# Shaping a minibinder for an Acinetobacter DUF1488 protein

The target, a DUF1488 family protein from Acinetobacter: MKIKEQFFVVKNLTTGQFVCNVGSEKHKAAFTRLLTSAKCFQTFECAGDAIDTIRVFFTSKETEAARADDDSEYYIKDAQQNYEKFAKNLVICKLTRTHSISKGVEQ

The starting binder, 82 residues long: MSKEEVERMLERLERLIKRVEEIQARGGRDLTANINFLKKIKKDLEQGKIKVKNVKRILERLKDVQKRNPELTKLFEEFFSQ

In silico complex, binder last:
Amino acid sequence: MKIKEQFFVVKNLTTGQFVCNVGSEKHKAAFTRLLTSAKCFQTFECAGDAIDTIRVFFTSKETEAARADDDSEYYIKDAQQNYEKFAKNLVICKLTRTHSISKGVEQ
Amino acid sequence: MSKEEVERMLERLERLIKRVEEIQARGGRDLTANINFLKKIKKDLEQGKIKVKNVKRILERLKDVQKRNPELTKLFEEFFSQ
């Protein structure tokens, strides 16, 4: 018996890694090279929301760099480079998970 | 950067935040990160930790990353047309 399920995963095309934890506006997302550890989203829209959350986090780092009482231009550029590396090239991929069960073995 | 300019931006941010909260409530979309980020910007502006010009630049960047959500895109377009 073979059963197929479909999910969505988020892949970073710059690094070749998958999102395994979305994080939040305060917490950086975690990535993995292992497809088996990737976070599975039930819908395209949920995967899209995760991308948006990750992008908000890296945009927030630019906010911190823009604080009024430091000479922040290098920090702003660094924050923008991190956005380019970790947030800009995120795509949604369809994942098909196939489940099969063997014929039982008599004991 | 005048006190009046700061106060106007705070009022606009408050309205924007409420509109995003309404979208989340109606649409079932998870906009928590957007809402918390906007609230943090408002608080930082209240405390003088960032300047109005930097708030505008940051919101322009946030608008660009929200292209996947048409309702938010519309709100940001309206915000910048004011």

The target's site is mostly helical. Val56, Phe57, Thr59, Ser60 and Thr63 form an uncharged middle, with Asp49 and Asp52 toward one end and Glu62, Glu64 and the loop residue Arg67 toward the other. The binder meets it with its second and third helices and nearby loops.

All structures and outcomes here are computed, not measured. Each trial swaps binder residues in the best design so far and is compared with that design.

## Trial 1: Arg29Met, Asp30Pro, Arg68Lys

What comes of methionine in place of Arg29, proline in place of Asp30 and lysine in place of Arg68? Arg29 forms a salt bridge with target Asp49, which Asp30 grazes; Arg68 rests against target Gly48 and Asp52.

The variant ranks lower and has no reliable placement. Losing the arginine contacts may contribute, as may proline's constraint on the loop.

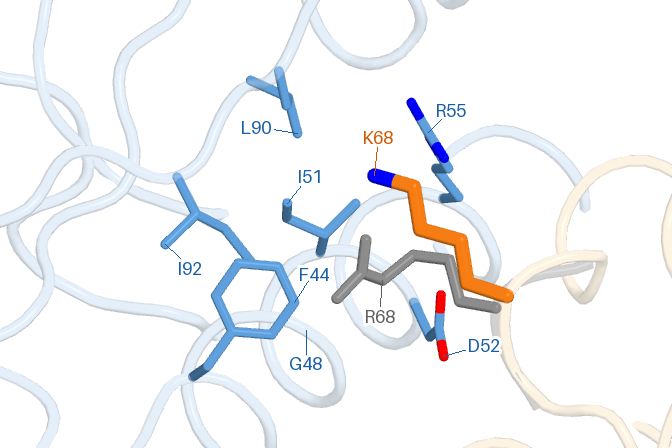
Arg68Lys overlaid on the earlier pose, with the old side chain gray, the new orange and target residues, including Gly48 and Asp52, blue. In every panel, a dashed line is a polar contact in that particular model; the description keeps to bonds found in a majority of the models.

## Trial 2: Ala33Phe, Leu62Phe, Arg68Leu

What about phenylalanine in place of both Ala33 and Leu62, with leucine in place of Arg68? On the target, Ala33 touches Thr53 and Val56, Leu62 brushes Val56, and Arg68 meets Gly48 and Asp52.

This is a predicted loss, with the pose unresolved. The rings may crowd target Val56, and leucine offers the acidic end no complementary charge.

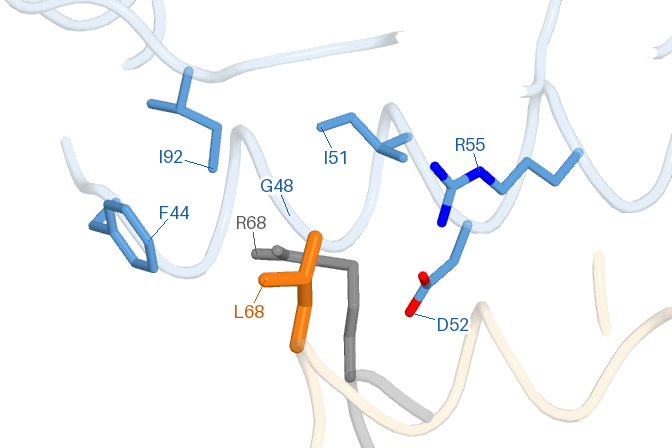
Arg68Leu with target Gly48, Asp52 and Arg55.

## Trial 3: Phe37Asp, Lys51Pro, Val65Ile

How does the binder fare with aspartate in place of Phe37, proline in place of Lys51 and isoleucine in place of Val65? Phe37 covers target Val56, Thr59, Ser60 and Thr63; Lys51 grazes target Ala68; Val65 meets target Arg55 and Tyr83.

It is less likely to bind, by the model, and finds no convincing fit. Burying a charge against the uncharged middle is one possible cost.

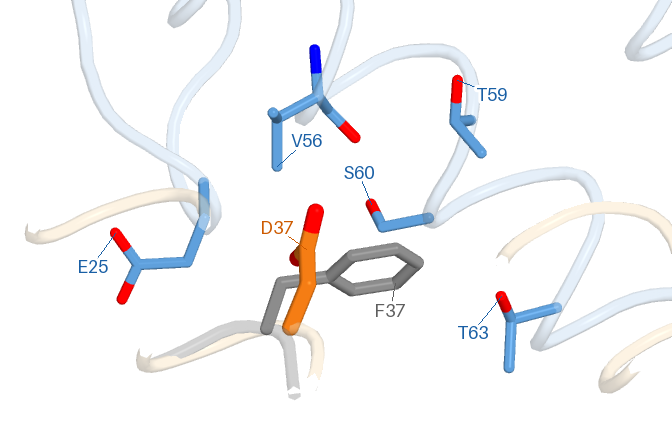
Phe37Asp overlaid on the earlier pose, near target Val56, Ser60 and Thr63.

## Trial 4: Arg29Leu, Ala33Glu, Arg61Tyr

What follows from leucine in place of Arg29, glutamate in place of Ala33 and tyrosine in place of Arg61? The arginines pair with target Asp49 and Glu62 respectively, while Ala33 sits against target Thr53 and Val56.

The combination is predicted to be damaging and leaves the contacts uncertain. Glutamate may fit poorly in alanine's space, and tyrosine cannot form a salt bridge.

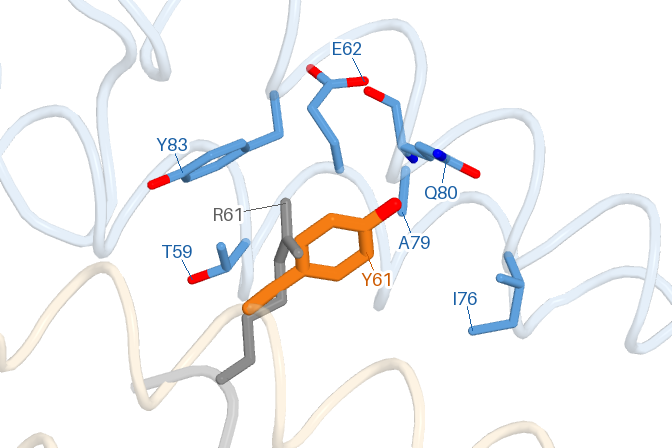
Arg61Tyr with target Thr59, Glu62 and Tyr83.

## Trial 5: Ala33His, Arg57Trp

What happens with histidine in place of Ala33 and tryptophan in place of Arg57? Ala33, on helix 2, contacts target Thr53 and Val56; Arg57, on helix 3, pairs with target Glu62.

The design ranks lower, without a dependable pose. Crowding at binder position 33 or the missing charge pair could be responsible.

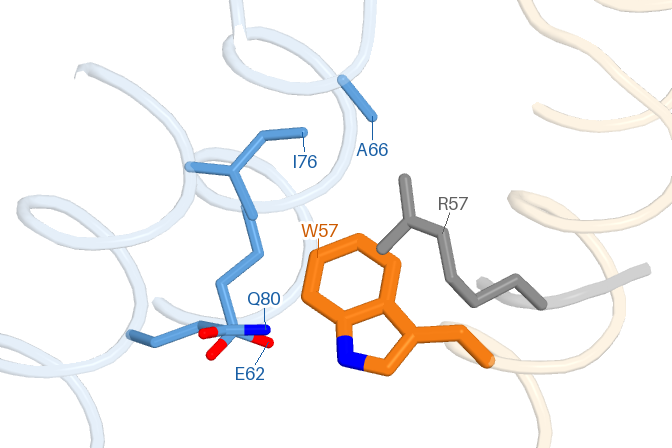
Arg57Trp with target Glu62, Ile76 and Gln80.

## Trial 6: Lys40Asp, Asp44Glu

How do aspartate in place of Lys40 and glutamate in place of Asp44 compare? Lys40 lies near the like charge of target Arg67, with which Asp44 forms a salt bridge.

They are predicted to be tolerated, ranking about the same, and are not kept. Binder Glu44 retains the bridge and leans on target Arg67, while binder Asp40 makes no lasting contact. The repulsion may have mattered little.

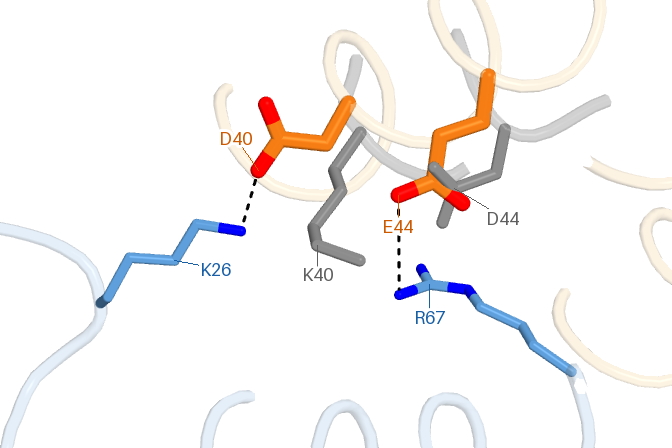
Asp44Glu and Lys40Asp with target Lys26 and Arg67.

## Trial 7: Ala33Arg, Asn34Ile, Phe37Tyr

What of arginine in place of Ala33, isoleucine in place of Asn34 and tyrosine in place of Phe37? All three original residues touch target Val56 from helix 2, Asn34 only lightly.

A predicted loss results, and no clear arrangement emerges. The long arginine and tyrosine's added hydroxyl may overfill the middle of the interface.

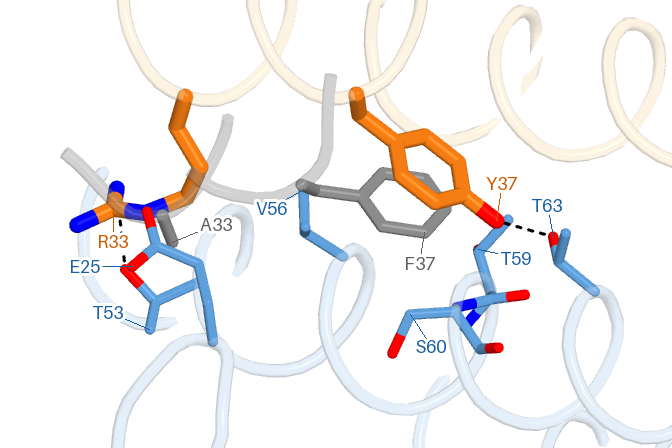
Phe37Tyr and Ala33Arg with target Thr53, Val56 and Thr63.

## Trial 8: Asp44Glu, Val65Tyr, Gln66Ile

Where do glutamate in place of Asp44, tyrosine in place of Val65 and isoleucine in place of Gln66 lead? On the target, Asp44 pairs with Arg67, Val65 meets Arg55 and Tyr83, and Gln66 skims Val56.

The variant ranks lower and cannot be placed reliably. Since the glutamate appears tolerated in trial 6, suspicion falls on the helix 3 swaps, perhaps the bulky tyrosine.

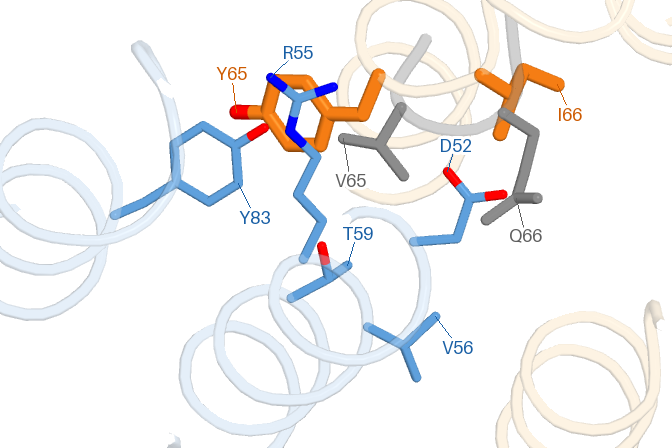
Val65Tyr and Gln66Ile with target Arg55, Val56 and Tyr83.

## Trial 9: Phe37Asn, Asp44Phe, Leu59Ile

What comes of asparagine in place of Phe37, phenylalanine in place of Asp44 and isoleucine in place of Leu59? Phe37 covers the site's middle, Asp44 pairs with target Arg67, and Leu59 has no regular target partner.

The predicted gain is large, and this becomes the best design so far. Binder Asn37 touches target Ser60 and hydrogen-bonds to target Thr63, while binder Phe44 lies against target Thr63, Glu64 and Arg67. Binder Ala33 now reaches target Phe57, and binder Lys40 hydrogen-bonds to target Ser60.

An amide plausibly suits those hydroxyl groups, and a ring can cover the carbon stems of charged side chains. No swap is tested alone, so none can claim the credit.

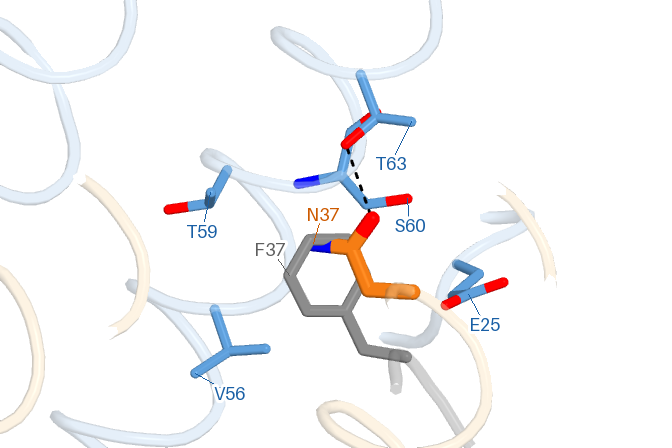
Phe37Asn with target Val56, Ser60 and Thr63.

## Trial 10: Lys49Leu, Lys51Arg, Val65Asn

What about leucine in place of Lys49, arginine in place of Lys51 and asparagine in place of Val65? Lys49 lies near target Arg67, Lys51 has no steady partner, and Val65 touches target Arg55 and Tyr83.

The design ranks far lower, its pose undetermined. Asparagine may serve poorly where valine supplies nonpolar packing.

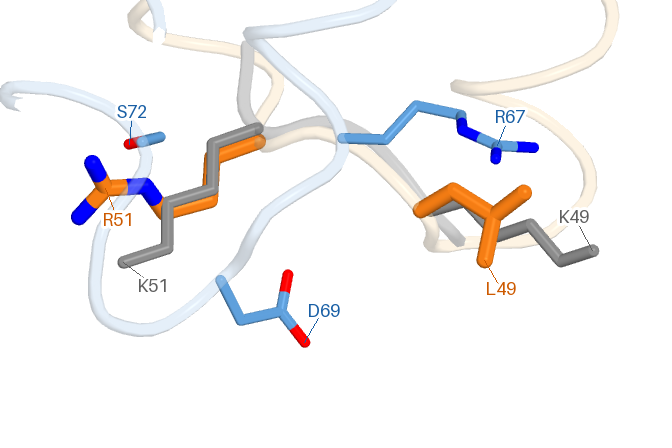
Lys51Arg and Lys49Leu overlaid on the earlier pose, near target Arg67 and Asp69.

## Trial 11: Phe44Asp, Asn54Ile, Gln66Phe

What happens with aspartate in place of Phe44, isoleucine in place of Asn54 and phenylalanine in place of Gln66? Phe44 covers target Thr63, Glu64 and Arg67; Asn54 meets target Ala66; Gln66 touches target Val56.

Binding is much less likely, by the model, and no trustworthy complex emerges. This fits a role for the ring at binder position 44, though either companion swap could contribute.

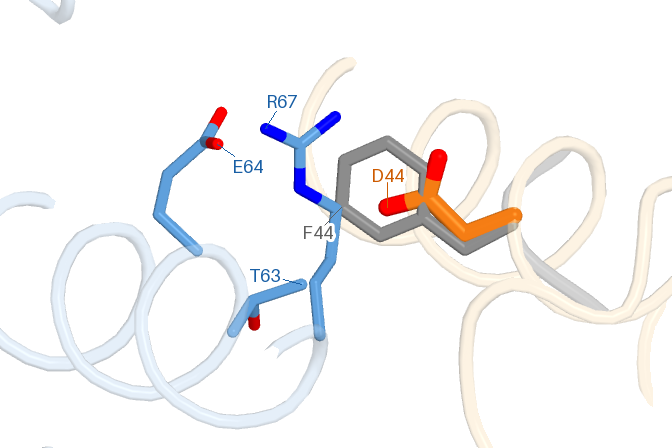
Phe44Asp overlaid on the earlier pose, near target Thr63, Glu64 and Arg67.

## Trial 12: Ile50Ala, Arg61Met, Leu62Met

How does the binder fare with alanine in place of Ile50 and methionine in place of both Arg61 and Leu62? On the target, Ile50 touches Ala66, Arg61 pairs with Glu62, and Leu62 rests on Val56 and Thr59.

It suffers a large predicted loss and lacks a settled position. Removing a salt bridge while altering two nonpolar contacts may be too disruptive.

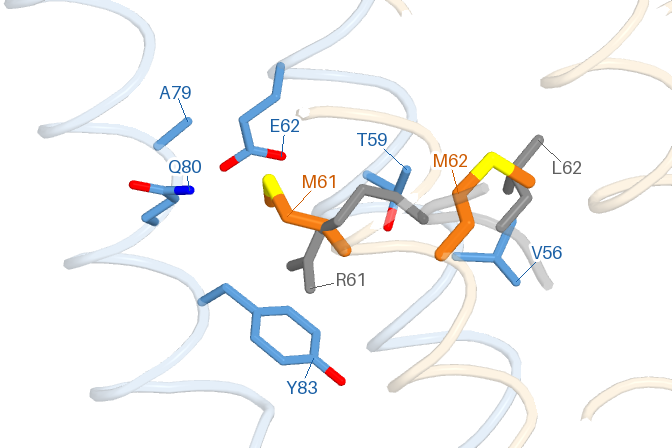
Arg61Met and Leu62Met with target Val56, Thr59 and Glu62.

## Trial 13: Arg29Thr, Asn36Arg, Ile58Lys

What follows from threonine in place of Arg29, arginine in place of Asn36 and lysine in place of Ile58? Arg29 bridges to target Asp49 and Asp52, Asn36 touches target Glu25, and Ile58 lies against target Glu62 and Thr63.

The set is predicted to be severely damaging, with no credible pose. Placing lysine's charge in isoleucine's packed position is a plausible cause.

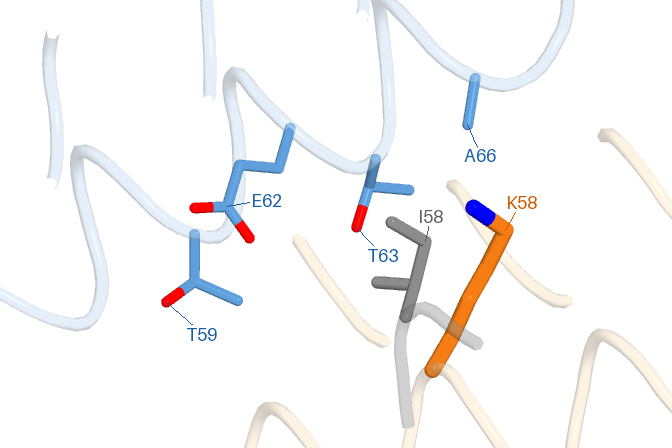
Ile58Lys with target Glu62, Thr63 and Ala66.

## Trial 14: Asn36Phe, Lys51Tyr

What of phenylalanine in place of Asn36 and tyrosine in place of Lys51? Asn36 touches target Glu25, while Lys51, in a loop, has no consistent target contact.

The ranking is essentially unchanged, and neither swap is kept. Binder Phe36 meets target Glu25 and Phe57, and binder Tyr51 reaches target Ala68. These extra contacts apparently add little.

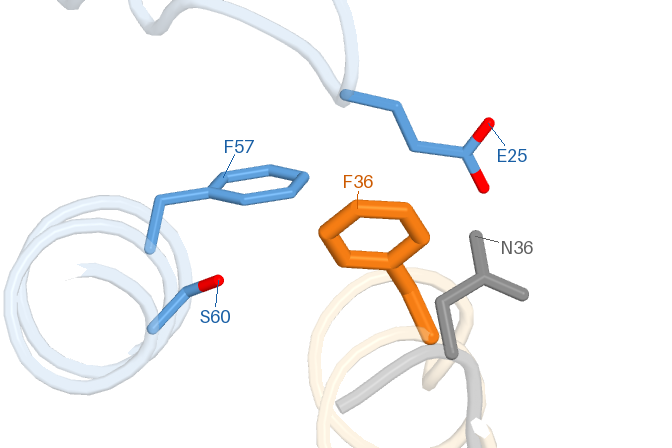
Asn36Phe with target Glu25, Phe57 and Ser60.

## Trial 15: Arg29Leu, Val65Ile

Where do leucine in place of Arg29 and isoleucine in place of Val65 lead? Arg29 forms salt bridges with target Asp49 and Asp52; Val65 contacts target Arg55 and Tyr83.

The variant ranks higher, and both swaps carry forward. Binder Leu29 only grazes target Asp49, while binder Ile65 fits against target Asp52, Arg55 and Val56. Isoleucine's extra carbon may fill space, and the lost bridges seem dispensable.

Both swaps also occur in lower-ranking variants, in trials 3 and 4, so their effect probably depends on the surrounding sequence or is masked there by other swaps.

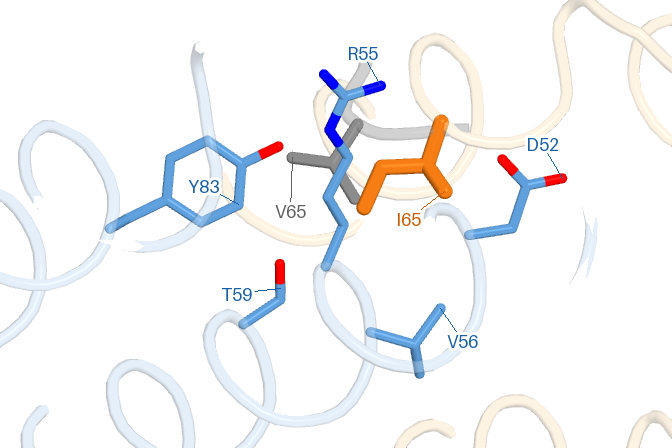
Val65Ile with target Asp52, Arg55 and Val56.

## Trial 16: Lys51Gln, Arg57Gln, Arg68Tyr

What about glutamine in place of both Lys51 and Arg57, with tyrosine in place of Arg68? Lys51 lacks a steady partner, and Arg57 pairs with target Glu62. Arg68 bridges to target Asp49 and Asp52 and hydrogen-bonds to the backbone of target Gly48.

The predicted loss is large. Binder Tyr68 lies against the target's Phe44, Ile51 and Ile92, while binder Gln57 scarcely reaches target Glu62 and Gln80. The new packing seemingly cannot replace the lost polar interactions.

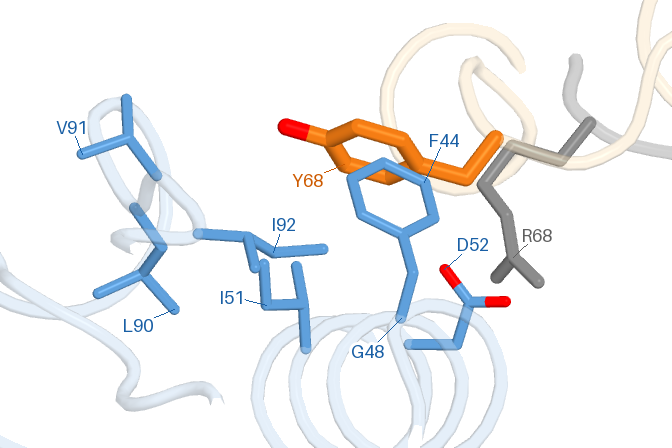
Arg68Tyr with target Phe44, Ile51 and Ile92.

## Trial 17: Ile50Val, Lys53Arg, Arg68Gly

How do valine in place of Ile50, arginine in place of Lys53 and glycine in place of Arg68 compare? On the target, Ile50 meets Ala66, Lys53 brushes Glu73, and Arg68 engages Gly48, Asp49 and Asp52.

The variant ranks far lower, with its placement in doubt. Glycine lacks a side chain to make arginine's contacts, which probably contributes.

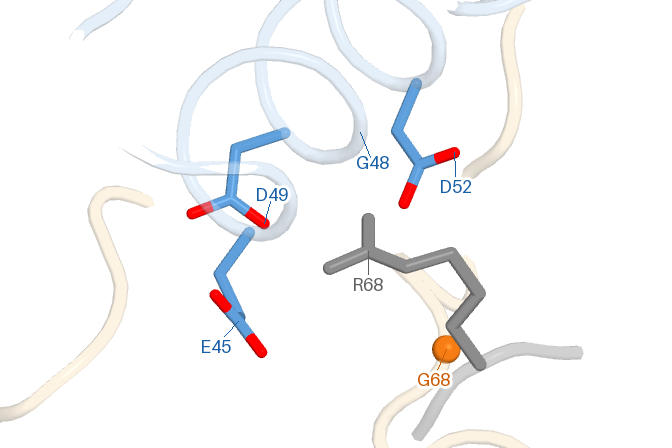
Arg68Gly overlaid on the earlier pose, near target Gly48, Asp49 and Asp52.

## Trial 18: Asp30Ser, Asn34Leu, Glu60Arg

What happens with serine in place of Asp30, leucine in place of Asn34 and arginine in place of Glu60? Only Asn34 has a steady target contact, with Val56.

The set is predicted to be advantageous and becomes the best design so far. Binder Leu34 merely skims target Val56 and the others make no lasting contact, so contacts do not explain the gain. A more positive binder might suit this acidic site.

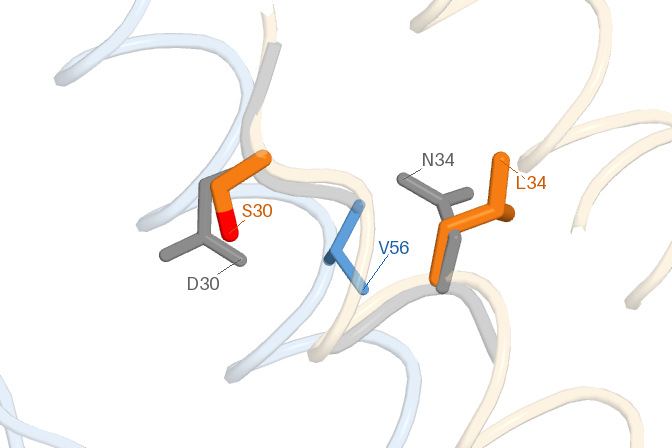
Asn34Leu and Asp30Ser with target Val56.

## Trial 19: Lys49Leu, Arg68Lys

What comes of leucine in place of Lys49 and lysine in place of Arg68? Lys49 shares a backbone hydrogen bond with target Ala68; Arg68 engages target Gly48, Asp49 and Asp52.

The design is far less likely to bind, by the model, and has no reliable pose. Lysine keeps the charge but may miss arginine's branched hydrogen-bonding reach; leucine, also present in trial 10, could share the blame.

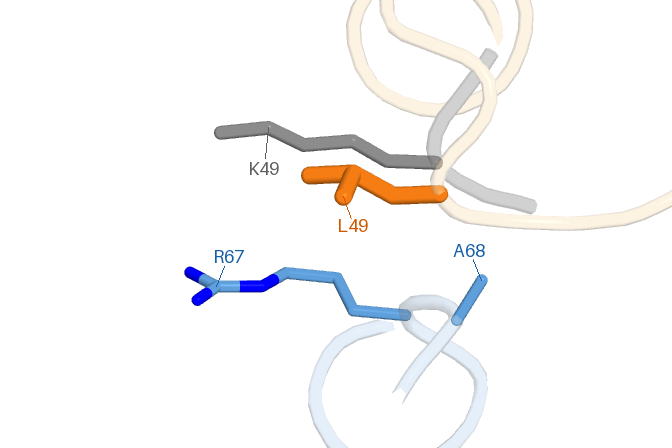
Lys49Leu overlaid on the earlier pose, near target Arg67 and Ala68.

## What does this target want from a binder?

The best design overall comes from trial 18: MSKEEVERMLERLERLIKRVEEIQARGGLSLTALINNLKKIKKFLEQGKIKVKNVKRIIRRLKDIQKRNPELTKLFEEFFSQ

It carries the swaps of trials 9, 15 and 18, ranks far higher than the start and has a confidently predicted interface.

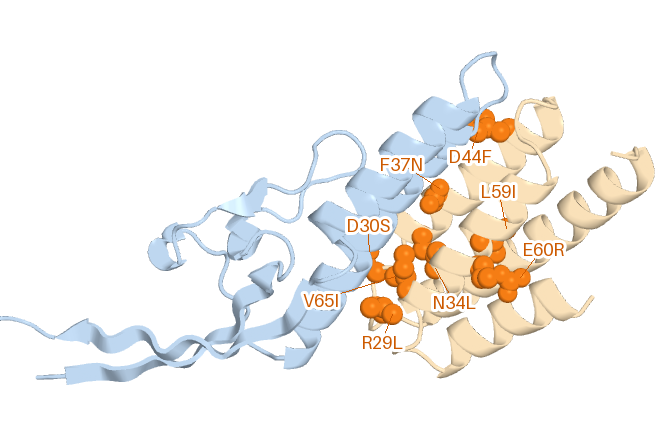
The final complex, with the target pale blue, the binder pale orange and side chains that differ from the start as orange spheres.

On binder helix 2, the predictions favor small Ala33 against target Val56 and Phe57, neutral polar Asn37 beside target Ser60 and Thr63, and aromatic Phe44 across target Thr63, Glu64 and Arg67. Binder Lys40 adds a salt bridge to target Glu64.

On helix 3, they favor branched nonpolar residues at binder positions 58, 62 and 65, lining the target from Asp52 to Thr63. Arginines supply the charge pairs: binder Arg57 and Arg61 with target Glu62, and binder Arg68, in the following loop, with target Asp49 and Asp52. Binder position 29 can do without its charge.

The predictions argue against enlarging binder Ala33, replacing those three arginines, putting charge at binder positions 37 or 58, or using tyrosine or asparagine at 65. Every such variant ranks lower, but each carries other swaps too, so these preferences remain inferences.